# Mutating a minibinder against HypA

Target, the bacterial hydrogenase maturation nickel metallochaperone HypA: MHEASLMTGLMRRIEEVAAADRAVKVVGVSVRLGALSHMSAEHFTEHFEQAAAGSIAEGARLQIELSEDQTAPWAQDIVLESVEIET

Starting binder: QDLFLQFFPAVKVRRKDGSVSLAYIKDYSSYYPYYELVERLGEEEVEEFKEEFVEEYRDRAGEYSTKELEEEFLRLLRERAEQ

Co-folded model of the target and the binder:
Amino acid sequence: MHEASLMTGLMRRIEEVAAADRAVKVVGVSVRLGALSHMSAEHFTEHFEQAAAGSIAEGARLQIELSEDQTAPWAQDIVLESVEIET
Amino acid sequence: QDLFLQFFPAVKVRRKDGSVSLAYIKDYSSYYPYYELVERLGEEEVEEFKEEFVEEYRDRAGEYSTKELEEEFLRLLRERAEQ
């Protein structure tokens, strides 16, 4: 599984959270990029903007934390830490 | 996909009025980082623990960082497995 699959999974998580809270818009997203995800902040931003286009998260502000800890439980993952919503 | 599943099954939700809560992400939870604990406790008990944890912290999520919540989640899960 690679970048496209990670983005699809991330977008589904964002949409699930937004729907549960009756959001009309997701205006902010905070993620942590695992050390073994092999994704730079620049690559993540580009893919996120493409995946979010036309969705509830289009134009959302990004906060991206890069991890260097290869032993973390989430080292191979993109961790969705938080979303900021408007209802 | 085991290698790309989110280990901690919750996300902080920030609202325009400044309130913060914790939302459960059932469909994308992963057991991989704690597979041994799931095997010891059983999937049903782990699922109940996840729901209890999220409910306990739902309205207190703003008091903690996501990393703090992750650490406490794993600590309590391990503690339950020792009983």

Every structure and mutational effect here is computed, not measured.

## Phe4Trp + Phe7Thr

Does Phe4Trp + Phe7Thr in the binder compromise binding?

Prediction: No, it strengthens it. Both mutations sit in the N-terminal loop. Trp4 still lies against target Met1 and Leu6, while position 7 trades ring contacts with target Pro73 and Trp74 for hydrogen bonds to target Asp77. Binder Phe8 now meets that tryptophan, perhaps compensating. This mutant becomes the parent.

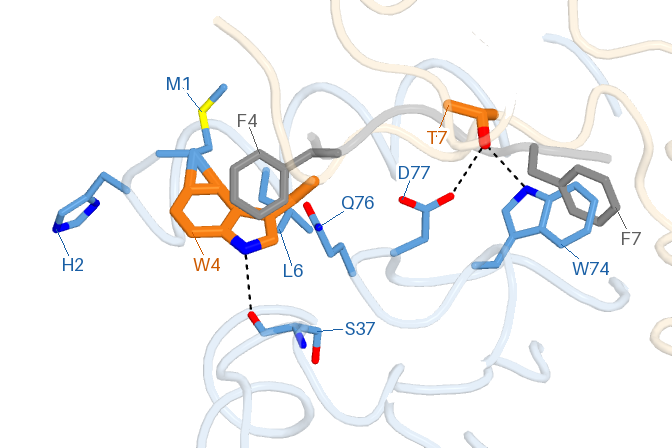
Phe4Trp + Phe7Thr near target Met1, Leu6, Trp74 and Asp77, with old side chains gray, new ones orange and target residues blue. Throughout, dashed lines are the polar contacts of just the one model drawn; the text follows the consensus of the predictions, so the two can differ.

## Gln6Tyr + Arg15Lys

Is Gln6Tyr + Arg15Lys the better binder?

Prediction: No, it is worse. Loop residue Gln6 hydrogen-bonds to the backbone of target Leu80, whereas tyrosine finds no lasting partner. On the first strand, the shorter Lys15 loses arginine's salt bridge to target Asp21. Either loss could matter, and the parent stays.

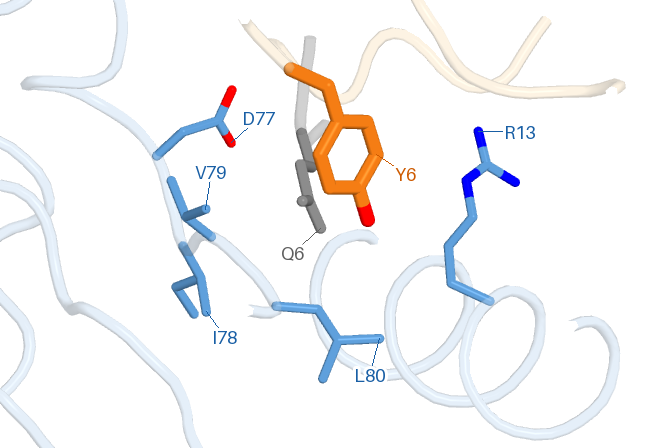
Gln6Tyr near target Val79 and Leu80.

## Leu3His + Val13Ala

True or false: Leu3His + Val13Ala outperforms the parent?

Prediction: False, it falls far short. Loop residue Leu3 only grazes the target, but strand residue Val13 rests against target Val83 and Ile85, a hydrophobic patch alanine would probably underfill. The mutant cannot be placed reliably, so its contacts offer no explanation. It is dropped.

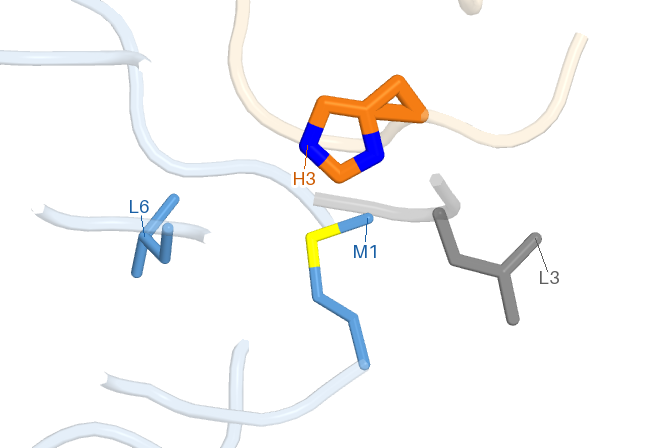
Leu3His with target Met1 and Leu6.

## Thr7Phe + Ala10Phe

Does Thr7Phe + Ala10Phe weaken binding?

Prediction: No, binding improves. Phe7 gives up threonine's side-chain hydrogen bond to target Asp77 but regains target Pro73 and Trp74, natural partners for an aromatic ring. Strand position 10 hardly reaches the target before or after. Binder Trp4 also gains target Gly9, Leu10 and Arg13. Both mutations carry forward, with the credit unresolved.

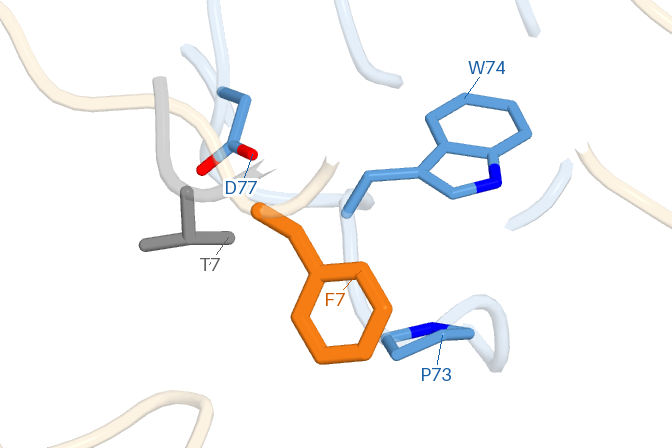
Thr7Phe beside target Pro73, Trp74 and Asp77.

## Lys12Leu + Ala23Glu

Does Lys12Leu + Ala23Glu bind better than the parent?

Prediction: No, far worse. Leu12 preserves the strand's backbone pairing with target Glu81 and Val83. On the second strand, Ala23 touches target Val17; glutamate loses that contact and brings negative charge near target Asp21, plausibly causing repulsion. The parent stands.

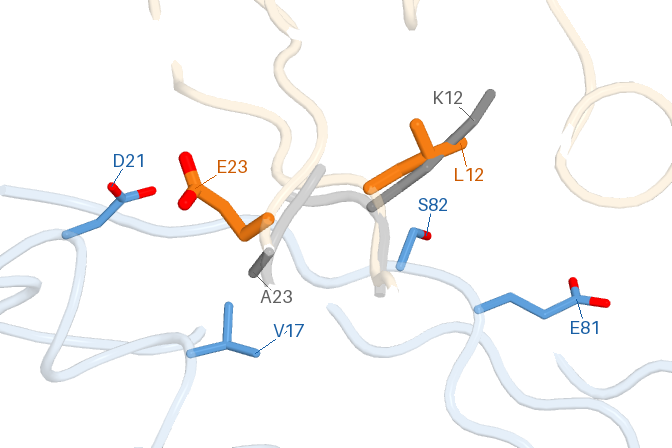
Lys12Leu + Ala23Glu with target Val17, Asp21, Glu81 and Ser82.

## Lys12Leu + Thr66Val

True or false: Lys12Leu + Thr66Val beats the parent?

Prediction: False, it trails badly. Leu12 again keeps its pairing, and Val66, in the third helix, touches target Glu81 as threonine does. Yet the binder moves and its Trp4 loses contacts. Removing polar groups near that glutamate may be costly, though the contacts don't establish this. Neither mutation is kept.

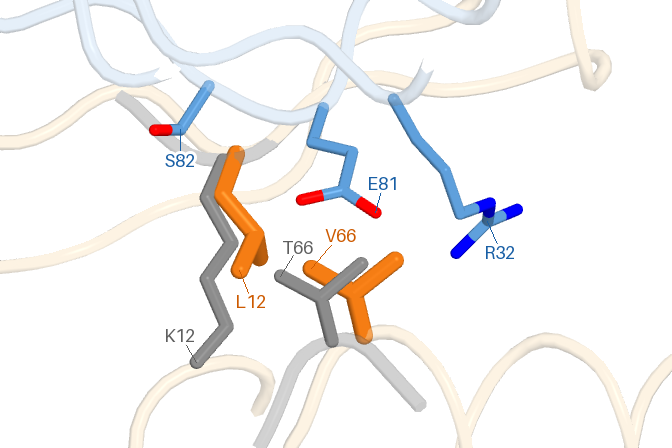
Lys12Leu + Thr66Val near target Arg32, Glu81 and Ser82.

## Asp2Gly + Phe8Gln

Does Asp2Gly + Phe8Gln compromise binding?

Prediction: Yes, severely. Glycine removes the loop's salt bridges from Asp2 to target Arg12 and Arg13. Position 8 leaves target Trp74 for Val79 and the Leu80 backbone. The binder settles differently, perhaps having lost both a charged and an aromatic anchor. The parent remains.

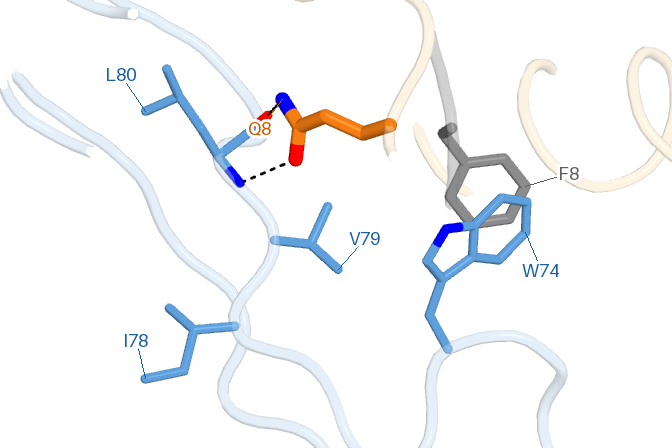
Phe8Gln with target Trp74, Val79 and Leu80.

## Arg14Ala + Glu70Lys

Is Arg14Ala + Glu70Lys the stronger binder?

Prediction: No, it is much weaker. Ala14 keeps the strand's backbone bonds and still touches target Glu84, but offers it no positive charge. Helix position 70 switches its salt bridge from target Arg32 to Glu81, and the binder repositions. The new pairing apparently cannot offset the losses, and the mutant is discarded.

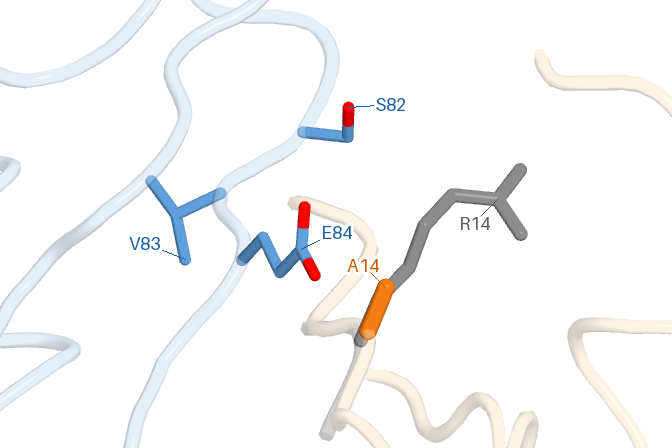
Arg14Ala beside target Ser82, Val83 and Glu84.

## Arg14Phe + Lys67Glu

True or false: Arg14Phe + Lys67Glu outperforms the parent?

Prediction: False, it underperforms greatly. Phe14 retains the backbone pairing and adds contact with target Ser82. At helix position 67, a salt bridge to target Glu65 becomes a meeting of like charges. Both mutations remove positive charge near target glutamates, a plausible cause. The parent stays.

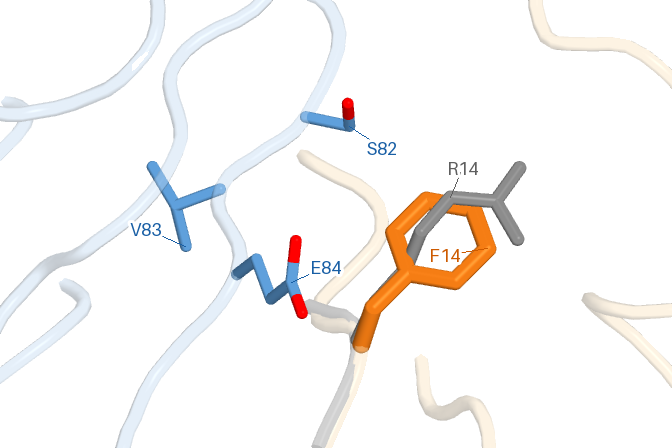
Arg14Phe beside target Ser82, Val83 and Glu84.

## Trp4Met + Val11Ile

Does Trp4Met + Val11Ile harm binding?

Prediction: Yes, greatly. Trp4 nestles among target Leu6, Gly9, Leu10, Arg13 and Leu80, whereas flexible Met4 makes only a backbone link to target Ile78. Strand residue Ile11 keeps valine's contacts and adds target Val17, so the lost ring seems the likelier cause. Neither mutation is retained.

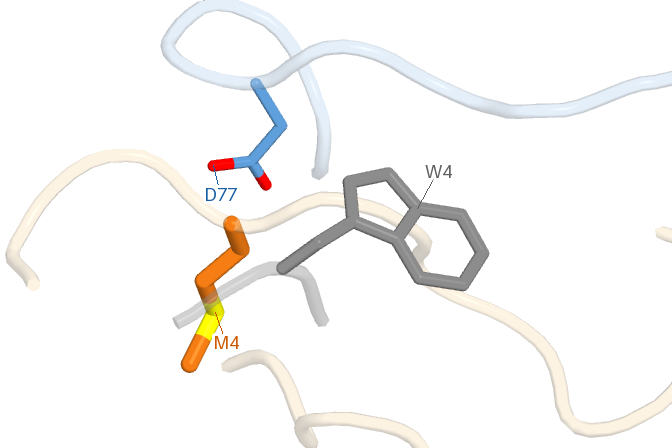
Trp4Met near target Asp77, with the old binder overlaid on the new pose.

## Gln6Arg + Lys67Arg

Is Gln6Arg + Lys67Arg the better binder?

Prediction: No, it is far worse. Arg6 abandons the backbone of target Leu80 for a salt bridge with target Asp77. Arg67 keeps its bridge to target Glu65 but approaches the like-charged target Arg32. Binder Trp4 also loses contacts, suggesting a displaced loop. The parent is unchanged.

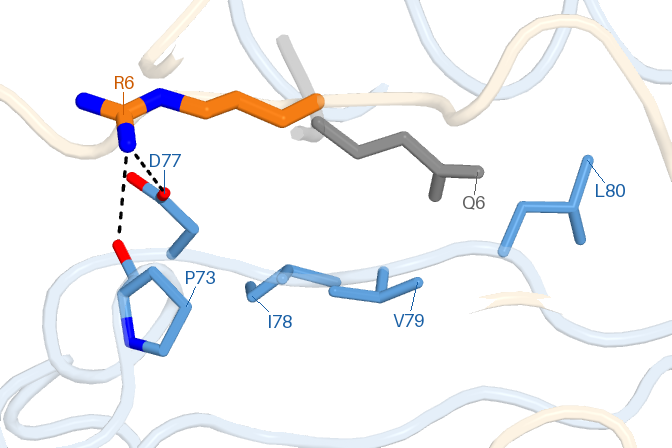
Gln6Arg with target Asp77, Val79 and Leu80.

## Trp4Phe + Leu5Arg

True or false: Trp4Phe + Leu5Arg surpasses the parent?

Prediction: True, it does. Phe4 retains most of tryptophan's contacts, lies against target Ile78 and hydrogen-bonds through its backbone to target Arg13. The smaller ring may fit better. Arg5 replaces a largely unengaged leucine and sits near that same arginine, so its contacts show no obvious benefit. This mutant is the new parent.

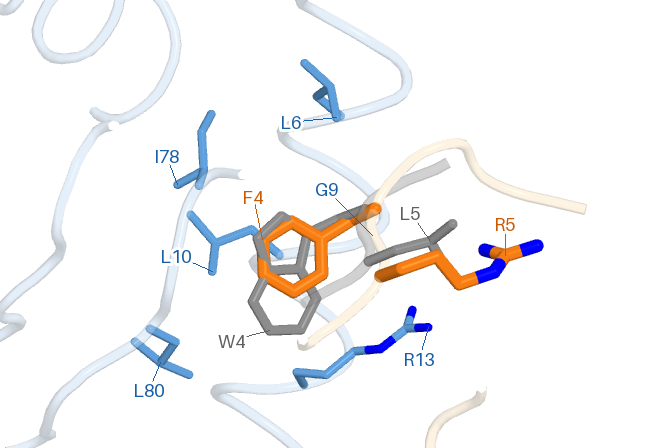
Trp4Phe + Leu5Arg with target Leu6, Gly9, Leu10, Arg13 and Ile78.

## Phe4Trp + Phe7Leu

Does Phe4Trp + Phe7Leu compromise binding?

Prediction: Yes, heavily. Trp4 leaves the site around target Leu10 for target Asp77, and Leu7 fails to hold target Pro73 and Trp74. Tryptophan occupies the site in an earlier parent, so its fit probably depends on the surrounding loop. The parent stays.

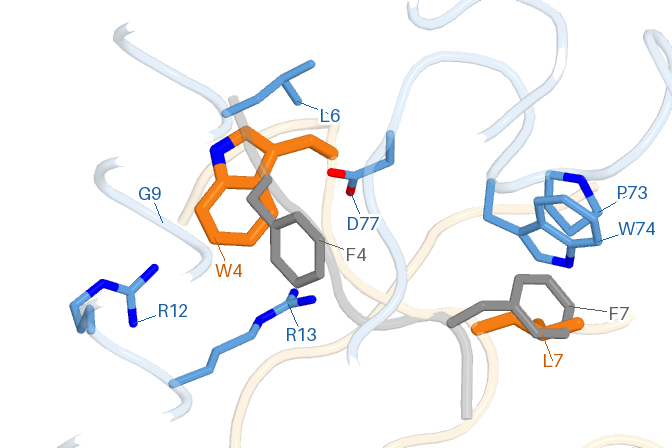
Phe4Trp + Phe7Leu near target Leu6, Arg13, Pro73 and Trp74, with the old binder overlaid on the new pose.

## Phe4Trp + Ile25Asp

Does Phe4Trp + Ile25Asp bind more tightly?

Prediction: No, far less tightly. Trp4 makes no lasting contact. Loop position 25 gains a salt bridge to target Arg13 but loses hydrophobic contact with target Val17. Binder Asp2 loses its own bridges, perhaps because the new aspartate competes for the arginine. The mutant is set aside.

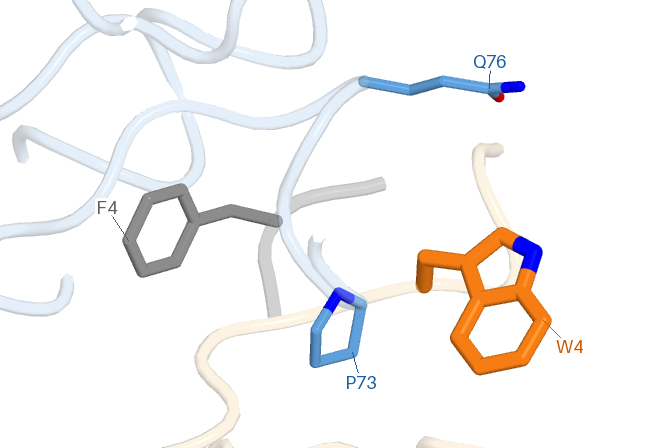
Phe4Trp near target Pro73 and Gln76, with the old binder overlaid on the new pose.

## Phe7Tyr + Leu74Asn

True or false: Phe7Tyr + Leu74Asn outperforms the parent?

Prediction: False, it does far worse. Binder Phe7 and helix residue Leu74 both touch target Pro73. Their more polar replacements disengage and the binder moves, suggesting that this patch prefers nonpolar partners. The parent is kept.

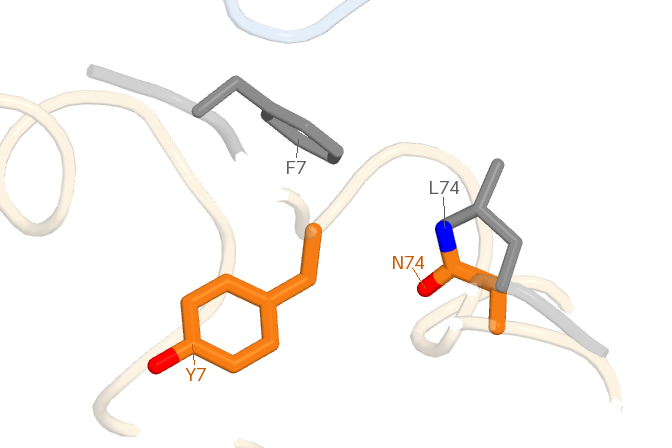
Phe7Tyr + Leu74Asn, with the old binder overlaid on the new pose and no target residue close enough to draw.

## Asp2Leu + Val13Ile

Does Asp2Leu + Val13Ile weaken binding?

Prediction: Yes, sharply. Leucine forfeits the salt bridges to target Arg12 and Arg13. The larger Ile13 keeps target Ile85 but exchanges target Val83 for Val17. Lost charge pairing is a plausible cause, though the mutations are not separated. The parent stays.

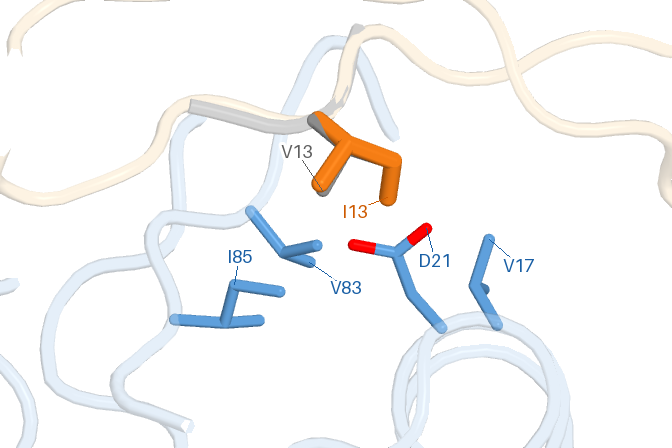
Val13Ile with target Val17, Val83 and Ile85.

## The resulting design

The best design overall is the Trp4Phe + Leu5Arg mutant: QDLFRQFFPFVKVRRKDGSVSLAYIKDYSSYYPYYELVERLGEEEVEEFKEEFVEEYRDRAGEYSTKELEEEFLRLLRERAEQ

It has a confidently modelled interface and is predicted to bind far better than the start. Only Leu5Arg + Ala10Phe separates the two. Neither residue makes a clearly favorable target contact, so they may act indirectly, perhaps by helping seat binder Phe4.

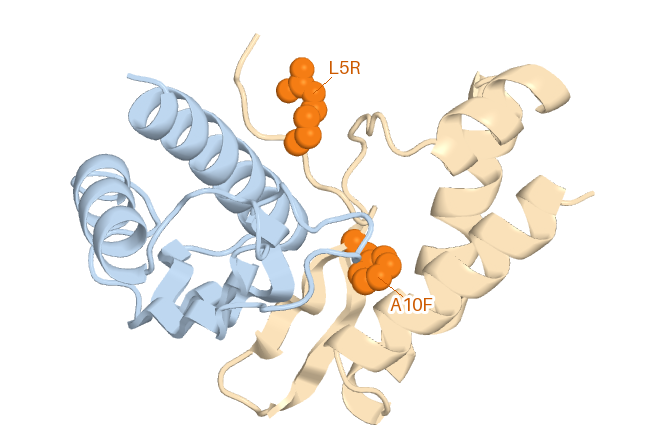
The final complex, with target pale blue, binder pale orange and the Leu5Arg + Ala10Phe side chains as orange spheres.

## What HypA wants from a binder

Because the mutations come in pairs, individual preferences are inferred. In the binder's N-terminal loop, the predictions favor an aromatic ring at position 4, with phenylalanine fitting among target Leu6, Gly9, Leu10 and Ile78 and tryptophan working only in some contexts. They favor Asp2 for target Arg12 and Arg13, Gln6 for the target Leu80 backbone, and phenylalanines at 7 and 8 for the target's Pro73–Trp74 patch, although Thr7 can also serve.

Binder residues 12 to 14 pair with the target strand from Glu81 to Ile85, with compact valine favored at 13 and basic side chains at 12, 14 and 15. Nonpolar binder Ala23 and Ile25 suit target Val17, and binder Leu74 suits target Pro73. Binder Lys67 and Glu70 complement target Glu65 and Arg32.

The predictions argue against acids facing target Asp21 or Glu65, stripping charge from binder position 2, and trading established contacts for a new salt bridge.